# Edits to an antibody Fv modelled against maltose O-acetyltransferase

The target was a bacterial maltose O-acetyltransferase, possibly a single domain of it.

Target sequence: MALGGITIEDNVQIGPNVTLLTANHDIKQMNILNTKPIHIKQGAWIGARAIILPGITIGEHAIVGAGSVVTKSVANFDVVAGNPAKVIKRNGESHG

Starting Fv, numbered sequentially along each chain: VH: QVQLQHSGGGLEQPGGSLRISCAASGFTVSFNAMSWVRQAPGKGLQWVSTISGTRGRTHYADSVRGRFTVSRDTSKNMVYLQMNSLRVEDTALYYCVKEGPIDDFWGQGTLVTVSS VL: DIQMTQSPATLSVSPGETVTLSCRASQSIDEVLAWYRHKAGQAPMILVSGADTRASGAPARFSGSGYGTEFTLTITSLQSEDFAVYYCLQLDSYPDTFGQGTKVEVK

Computed backbone of the complex, before any changes:
């Protein structure tokens, strides 16, 4: 769901079945959508079946492990994975 | 299935050179950071070198910087460690490691012995 | 370079016990720490990454915790394959550095 906008810069790789969410429902008023944009910066790699929550920025050359749920923005060159995603390695660029 | 096949280990004299290799299957070596980790006899694990997948940037432990070179050949799906100016303390079992975000995969290792 | 110090050096315990292993970093590494089990004659096996995220092949009895400079690995109900050497590894900054290891042995 991409109601809040999605920006994908050059040389980004996105695996199959990745979900980019730009909207959440307000819990108290379920008919209201809150939208926050996603920005995926140059050279990032998003593994298959990852879920990116609203308002997340994925940094340059960052790596999101397959099946991860990204709940916080990811710094440039970080490797994150898990649900919720944790930093696995800093400056860990894997893919060229 | 991921496999890492080691080759090139052996005996060398101090000051000599040796290239050890890791043949990968089940993934493309440029898609993952690849590392070398060693264990000297009776010692713990020591990280040696990493080549990143993104831009092929290389990183080295202080003890090997300037003497060892990590490289890869994506057409053959190989990772190499060129070891120059070998020292007795480089004697170890050398593991090739495929780094993953959560999981990694280790080869079985190859032995390098440096002695006079 | 970041020095990783593990304690205790050796831990003598019986099967079925619960143990906690410690790892201290010489400076903050946030959550950027992995734990490994190394059984003689086998390649090391990753147990935990990101301080508290269990690796997919790691049994549920392993759990990690910590942030900053102090980290722990807890093993509940030790099994025969858990008598091994355990290493922590910081991945916050190059050069990557292992702790010196904790040997878990049968009492």
């Amino acid at each position: 769901m991409a109601l809040g906008g999605i920006t994908i810069e050059d040389n980004v790789q996105i695996g199959p079945n990745v979900t980019l969410l730009t909207a959440n429902h307000d819990i108290k008023q379920m008919n209201i959508l809150n939208t926050k944009p996603i920005h995926i910066k140059q050279g990032a790699w998003i593994g298959a079946r990852a879920i990116i929550l609203p308002g997340i920025t994925i940094g340059e050359h960052a790596i999101v492990g397959a099946g991860s749920v990204v709940t916080k923005s990811v710094a440039n060159f970080d490797v994150v994975a898990g649900n919720p995603a944790k930093v696995i390695k800093r400056n860990g660029e894997s893919h060229g | 299935q991921v496999q890492l096949q080691h080759s090139g280990g052996g005996l060398e004299q101090p000051g000599g050179s040796l290239r050890i290799s890791c043949a990968a299957s089940g993934f493309t070596v440029s898609f993952n950071a690849m590392s070398w980790v060693r264990q000297a006899p009776g010692k713990g694990l020591q990280w040696v070198s990493t080549i990143s997948g993104t831009r092929g940037r290389t990183h080295y432990a202080d003890s090997v910087r300037g003497r060892f070179t990590v490289s890869r050949d994506t057409s053959k799906n190989m990772v190499y460690l060129q070891m120059n100016s070998l020292r007795v303390e480089d004697t170890a079992l050398y593991y090739c490691v495929k780094e993953g975000p959560i999981d990694d995969f280790w080869g079985q290792g190859t032995l390098v012995t440096v002695s006079s | 370079d970041i020095q990783m110090t593990q304690s205790p050096a050796t831990l003598s315990v019986s099967p079925g016990e619960t143990v906690t292993l410690s790892c201290r970093a010489s400076q903050s590494i946030d959550e950027v720490l992995a734990w490994y089990r190394h059984k003689a004659g086998q390649a090391p096996m990753i147990l935990v990454s990101g301080a508290d995220t269990r690796a997919s092949g790691a049994p549920a009895r392993f759990s990690g915790s910590g942030y900053g400079t102090e980290f722990t690995l807890t093993i509940t109900s030790l099994q025969s394959e858990d008598f091994a050497v355990y290493y922590c590894l910081q991945l916050d900054s190059y050069p990557d550095t292992f702790g010196q290891g904790t040997k878990v042995e049968v009492k």

Every structure and outcome described here came from computation, and no binding was measured.

## 1. Heavy-chain p.Gly53Tyr

The heavy-chain edit p.Gly53Tyr, in CDR-H2, was predicted to be tolerated, ranking about level with the starting design. The glycine had only grazed target Glu93, whereas the tyrosine lay against Trp45 in a target loop. The pose shifted, and light-chain Tyr94 gained a hydrogen bond to target Asn91. Pairing aromatic rings can bury useful surface, but here any benefit may have been offset by the rearrangement. The starting design remained the running best.

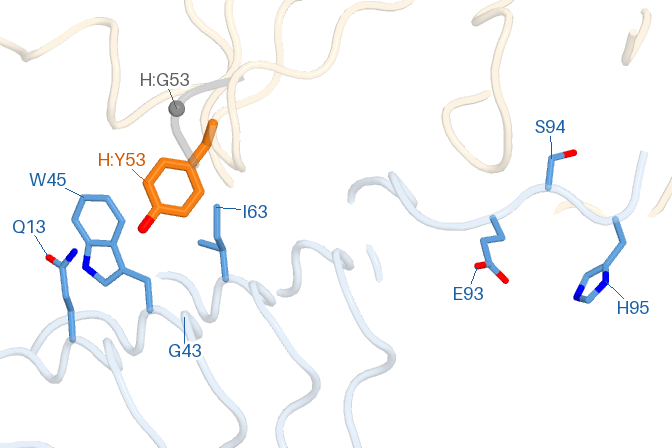
Heavy-chain p.Gly53Tyr is shown near target Trp45, Ile63 and Glu93, with the old side chain in gray, the new one in orange and target residues in blue. Throughout, dashed lines are the polar contacts of just the one model drawn; the discussion ignores those that don't recur across predictions.

## 2. Light-chain p.Asp52Ser and p.Tyr94Phe

Together, light-chain p.Asp52Ser in CDR-L2 and p.Tyr94Phe in CDR-L3 left the ranking essentially unchanged. Asp52 had formed a salt bridge with target Lys86, which the shorter, neutral serine hardly reached. Lacking the tyrosine hydroxyl, Phe94 lost the hydrogen bond to target Lys89, but its ring still rested against that residue and also met Asn91.

Elsewhere, the backbones of heavy-chain Phe31 and Ala33 gained hydrogen bonds to target His95 and Ser94, respectively. Neither lost polar contact seemed indispensable, although these new bonds may have compensated. The pair was not carried forward.

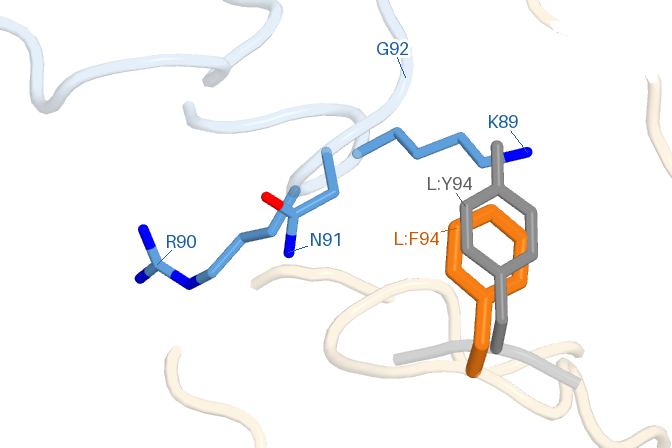
Light-chain p.Tyr94Phe is shown with target Lys89, Arg90 and Asn91.

## 3. Heavy-chain p.Ile102Leu

With heavy-chain p.Ile102Leu, in CDR-H3, the design became a better predicted binder. Both residues sat against Ala81 on a target strand, so the contacts alone did not explain the gain. Leucine is as large and as hydrophobic as isoleucine but branches farther from the backbone, which may have let it settle more comfortably over the small alanine. This variant became the running best.

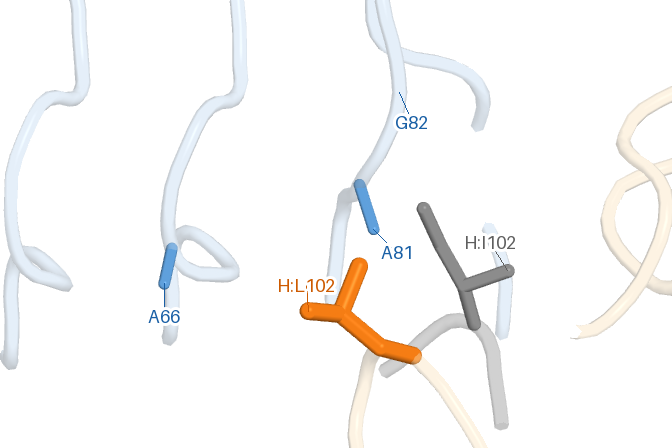
Heavy-chain p.Ile102Leu is shown with target Ala66, Ala81 and Gly82.

## 4. Light-chain p.Asp92Leu and p.Tyr94Phe

The CDR-L3 edits light-chain p.Asp92Leu and p.Tyr94Phe ranked far lower than the running best. In that design, Asp92 formed a salt bridge with target Arg90, and Tyr94 both touched and hydrogen-bonded to target Lys89 and Asn91. The variant could not be placed reliably on the target, so its contacts were unknown.

Phe94 had been accommodated in trial 2, which cast suspicion on the loss of the acid facing Arg90, though this trial could not separate the edits. Both were discarded.

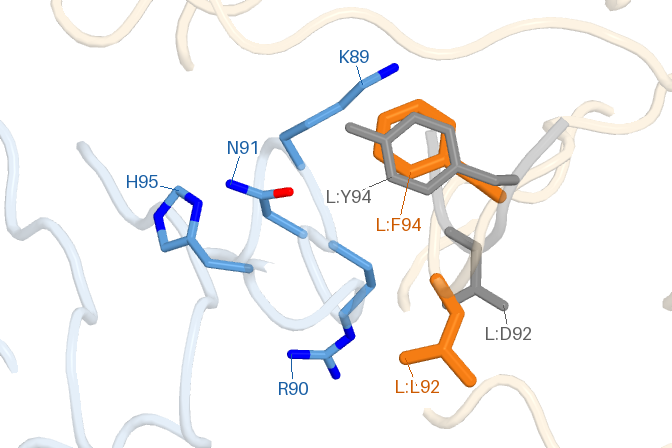
Light-chain p.Asp92Leu and p.Tyr94Phe are shown with target Lys89, Arg90 and Asn91.

## 5. Light-chain p.Ser49Phe

The modelled interaction got weaker with p.Ser49Phe, in the light-chain framework. Like the serine, the phenylalanine contacted Ile88 on a target strand, in principle a good hydrophobic partner. However, light-chain Glu31 lost its contacts with target Lys86 and Val87, including a hydrogen bond to the Val87 backbone. The ring was probably too large for the space and eased CDR-L1 away from the strand. Ser49 was retained.

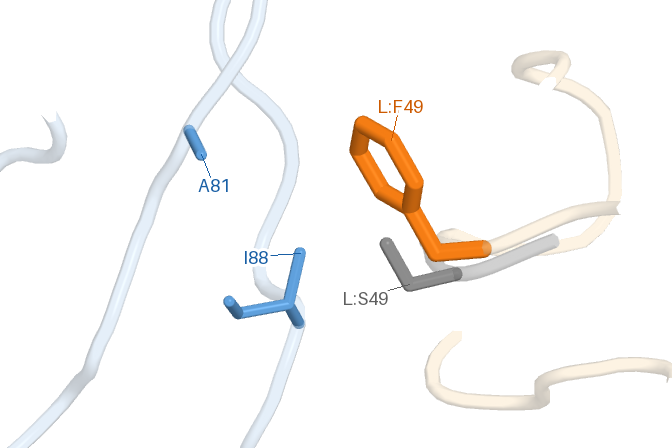
Light-chain p.Ser49Phe is shown with target Ala81 and Ile88.

## 6. Heavy-chain p.Thr50Leu and light-chain p.Ile29Phe

Combining heavy-chain p.Thr50Leu in CDR-H2 with light-chain p.Ile29Phe in CDR-L1 was predicted to be severely damaging. Thr50 had only brushed target Lys89, and Ile29 had made no consistent contact with the target. The variant yielded no dependable binding pose.

Lost contacts therefore offered little explanation. Leucine might have crowded the polar surroundings of target Lys89, or phenylalanine might have distorted the loop carrying light-chain Asp30, Glu31 and Val32. Neither edit could be blamed individually, and neither was kept.

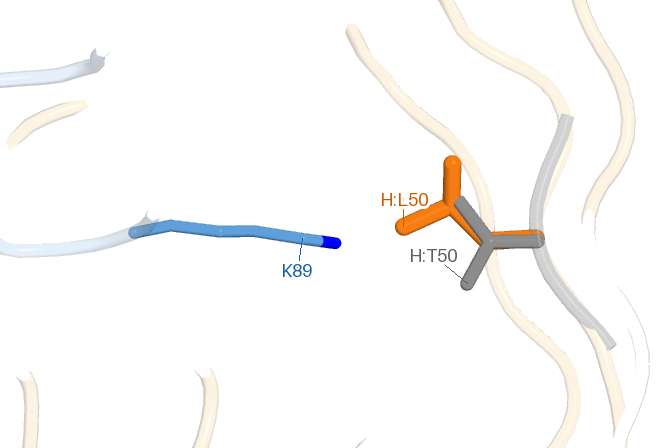
Heavy-chain p.Thr50Leu is shown near target Lys89, with the variant superposed on the earlier design's pose.

## 7. Light-chain p.Asp52Asn and p.Thr53Ile

Light-chain p.Asp52Asn and p.Thr53Ile, neighbours in CDR-L2, gave a poorer predicted binder. The neutral amide of Asn52 replaced the salt bridge to target Lys86 with a hydrogen bond, and Ile53 leaned on the same lysine, which the threonine had scarcely met.

Light-chain Glu31 formed its own salt bridge with target Lys86 but gave up its packing and backbone hydrogen bond at Val87. Light-chain Tyr94 also lost its hydrogen bond to target Lys89. New contacts, from heavy-chain Thr54 to target His61 and from light-chain Val32 to target Ile88, evidently did not compensate. Since trial 2 had tolerated removal of the same charge, the rearrangement was the likelier cause. The running best was unchanged.

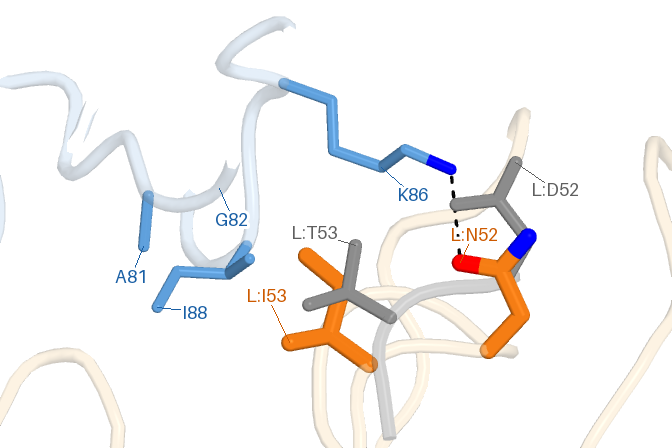
Light-chain p.Asp52Asn and p.Thr53Ile are shown with target Lys86 and Ile88.

## 8. Heavy-chain p.Arg55Gly

The variant carrying heavy-chain p.Arg55Gly, in CDR-H2, ranked much worse. The long arginine side chain had lain against target His61 and Phe77, whereas glycine made no lasting contact. Heavy-chain Arg57 picked up Phe77, but light-chain Glu31 no longer rested on target Val87.

The flat guanidinium group of arginine suits aromatic partners, and removing it may have loosened the fit well beyond CDR-H2. Glycine could also have made the loop more flexible. The edit was dropped.

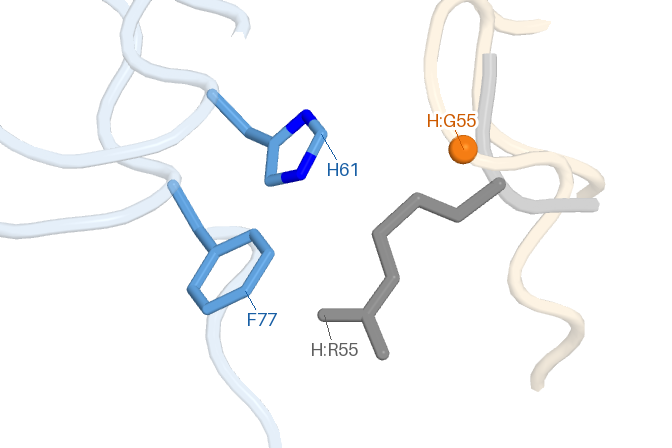
Heavy-chain p.Arg55Gly is shown with target His61 and Phe77.

## 9. Heavy-chain p.Arg55Trp and p.Leu102Ile

Heavy-chain p.Arg55Trp in CDR-H2, paired with the reversion p.Leu102Ile in CDR-H3, made the modelled interaction much weaker. Trp55 touched and hydrogen-bonded to target His61 but lacked the arginine's contact with Phe77. Ile102 still met target Ala81.

The reversion undid the edit favored in trial 3 and probably accounted for some of the loss, so the tryptophan's share was uncertain. Taken with trial 8, the result suggested that position 55 benefited from the reach or charge of arginine, which bulk did not replace. Arg55 and Leu102 stayed in the running best.

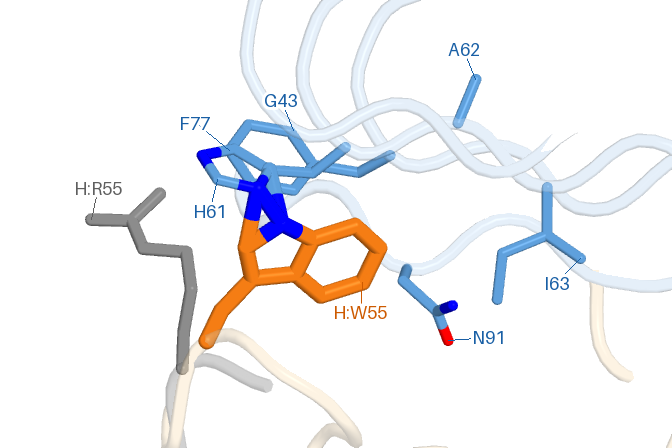
Heavy-chain p.Arg55Trp is shown with target His61, Ile63 and Phe77.

## 10. Light-chain p.Asp52Tyr

On its own, light-chain p.Asp52Tyr in CDR-L2 produced a far poorer predicted binder. The salt bridge to target Lys86 gave way to simple packing against the lysine, and light-chain Glu31 lost its packing on target Val87. Because serine had been tolerated here, albeit alongside another edit, lost charge seemed an incomplete explanation. The large ring may also have disturbed the approach of CDR-L1 to the strand. Asp52 was kept.

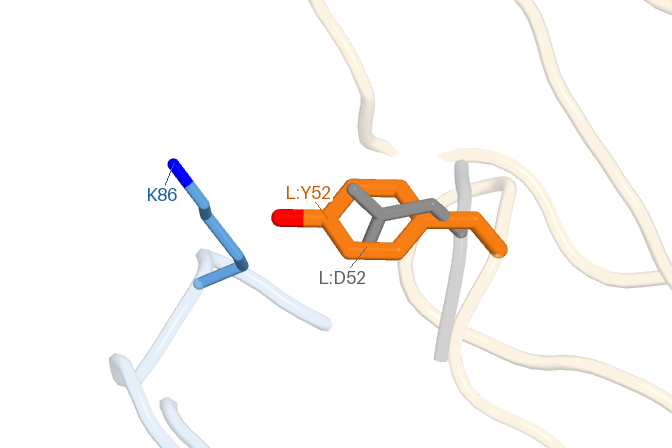
Light-chain p.Asp52Tyr is shown with target Lys86.

## 11. Light-chain p.Asp92Leu

Light-chain p.Asp92Leu, made alone in CDR-L3, was predicted to be highly damaging. The edit removed the salt bridge to target Arg90, and the complex could no longer be modelled with confidence. This edit was thus enough to reproduce the outcome of trial 4 without any change at Tyr94. Leucine offers an arginine neither a countercharge nor a hydrogen-bond acceptor, so the salt bridge was probably an anchor of the modelled interface. The running best retained Asp92.

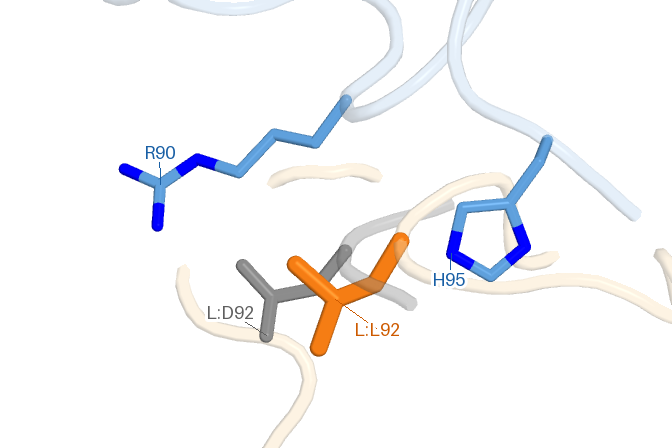
Light-chain p.Asp92Leu is shown with target Arg90 and His95.

## 12. Heavy-chain p.Glu99Leu

In CDR-H3, heavy-chain p.Glu99Leu ranked lower than the running best. The glutamate had lain against target Lys89 and formed a salt bridge with it, while the leucine found no stable partner on the target. The pose moved, and light-chain Tyr94 exchanged its hydrogen bond to Lys89 for one to the backbone of target Asn91.

Heavy-chain Thr54 and Arg57 gained contacts with target His95 and Glu93, respectively, without making up the deficit. Target Lys89 appeared to need polar, preferably acidic, surroundings. The edit was not adopted.

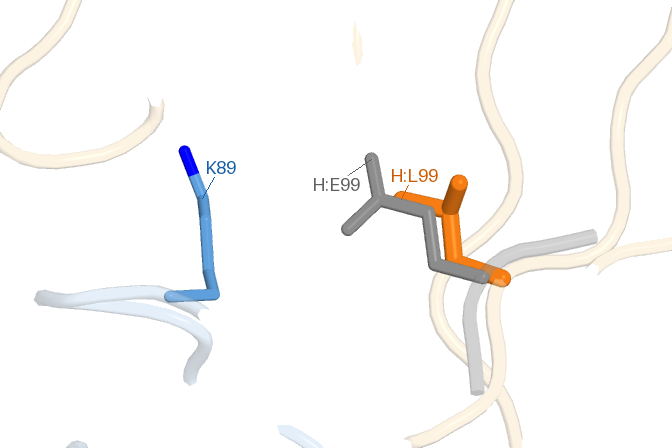
Heavy-chain p.Glu99Leu is shown with target Lys89.

## 13. Heavy-chain p.Pro101Tyr

Heavy-chain p.Pro101Tyr, also in CDR-H3, ranked neither higher nor lower to any clear degree. The proline had rested on target Gly65, and the tyrosine extended across Trp45, Ile63 and Val79 as well. This largely nonpolar patch had room for a ring, yet the wider contact brought no predicted gain. Losing proline's restraint on the loop may have cancelled the benefit. Pro101 remained in place.

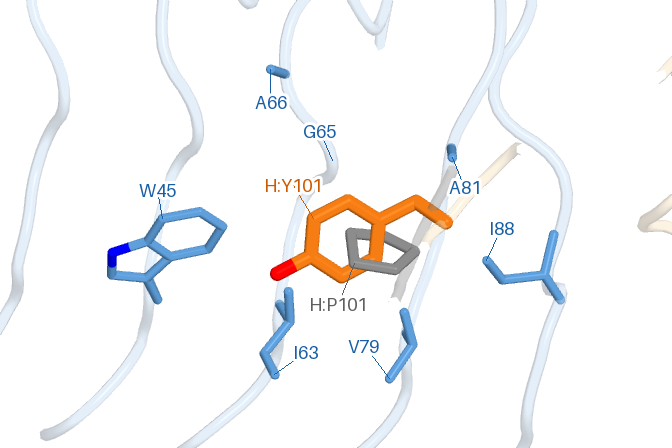
Heavy-chain p.Pro101Tyr is shown with target Trp45, Ile63, Gly65 and Val79.

## 14. Light-chain p.Tyr94Lys

The design ranked worse with light-chain p.Tyr94Lys in CDR-L3. Tyrosine had supplied packing and hydrogen bonds to target Lys89 and Asn91. The lysine kept a hydrogen bond to Asn91 but brought a positive charge close to Lys89.

The pose shifted, and light-chain Glu31 lost its hold on target Val87, although heavy-chain Arg57 and Leu102 reached target Phe77 and Ile88, respectively. Repulsion and loss of the ring were both plausible causes, consistent with the tolerance of phenylalanine in trial 2. The edit was set aside.

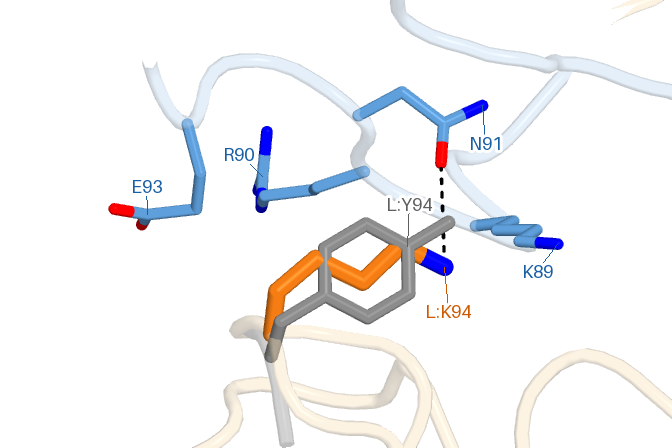
Light-chain p.Tyr94Lys is shown with target Lys89, Arg90, Asn91 and Glu93.

## 15. Heavy-chain p.Ala33Asp and light-chain p.Ser49Ala

Heavy-chain p.Ala33Asp in CDR-H1, together with p.Ser49Ala in the light-chain framework, was predicted to be advantageous. Ala33 had made no persistent target contact, whereas the aspartate formed a salt bridge with target Lys89 and a hydrogen bond to Asn91. Ala49 preserved the contact with target Ile88, and heavy-chain Arg57 gained a salt bridge with target Glu93.

An added acid suited the lysine, and a small nonpolar side chain suited the isoleucine without the bulk introduced in trial 5. Neither edit was tested alone, so the credit could not be divided. Both were carried into the running best.

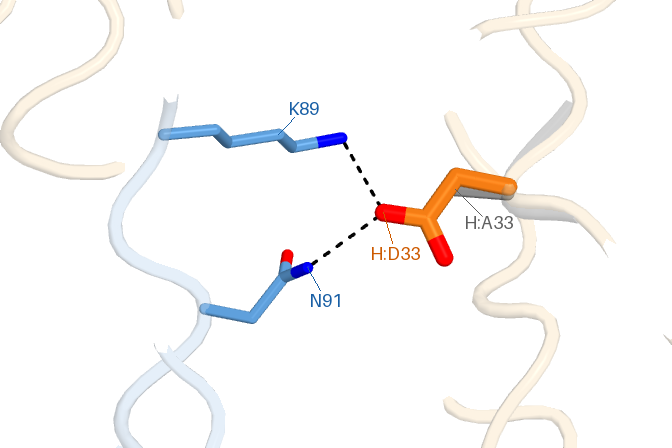
Heavy-chain p.Ala33Asp is shown with target Lys89 and Asn91.

## The final design and the target's preferences

The best design overall carried heavy-chain p.Ala33Asp and p.Ile102Leu and light-chain p.Ser49Ala. It ranked far higher than the starting design, and its interface was predicted with confidence.

Final Fv sequence: VH: QVQLQHSGGGLEQPGGSLRISCAASGFTVSFNDMSWVRQAPGKGLQWVSTISGTRGRTHYADSVRGRFTVSRDTSKNMVYLQMNSLRVEDTALYYCVKEGPLDDFWGQGTLVTVSS VL: DIQMTQSPATLSVSPGETVTLSCRASQSIDEVLAWYRHKAGQAPMILVAGADTRASGAPARFSGSGYGTEFTLTITSLQSEDFAVYYCLQLDSYPDTFGQGTKVEVK

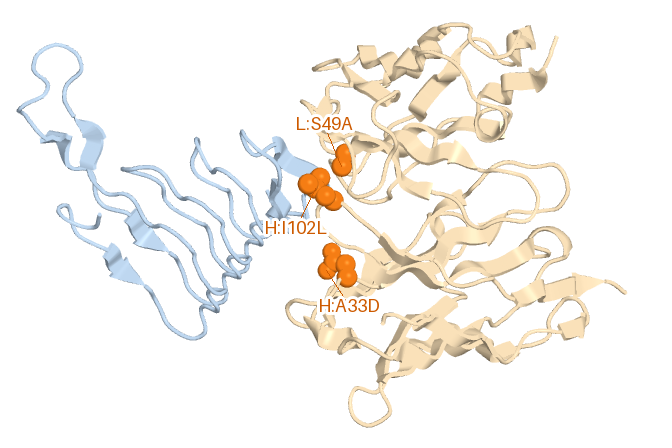
The final complex is shown with the target in pale blue, the binder in pale orange and the side chains that differ from the start as orange spheres.

Above all, the predictions favored acidic side chains facing the basic target strand from Lys86 to Arg90. Target Lys89 paired with heavy-chain Asp33 and Glu99, and target Arg90 with light-chain Asp30 and Asp92. Light-chain Asp52 paired with target Lys86, although a small serine seemed acceptable there. Light-chain Glu31 and Leu91 hydrogen-bonded to the strand's backbone, and light-chain Val32 lay along it. Every variant in which Glu31 lost its packing on target Val87 ranked lower.

Around this core, the models favored an aromatic ring at light-chain 94 beside target Lys89 and Asn91, a small residue at light-chain 49 against target Ile88, and leucine at heavy-chain 102 over target Ala81. Heavy-chain Arg57 complemented target Glu93. Heavy-chain Arg55 was best left alone, even though it was not among the final model's main contacts.

The predictions argued against leucine in place of the acids at light-chain 92 or heavy-chain 99, a positive charge next to target Lys89, and large rings at light-chain 49 or 52. Enlarging heavy-chain 50 and light-chain 29 together was also disfavored. Tyrosines at heavy-chain 53 or 101 were accommodated but brought no predicted advantage, suggesting that matched charge and fit counted for more on this target than added contact area.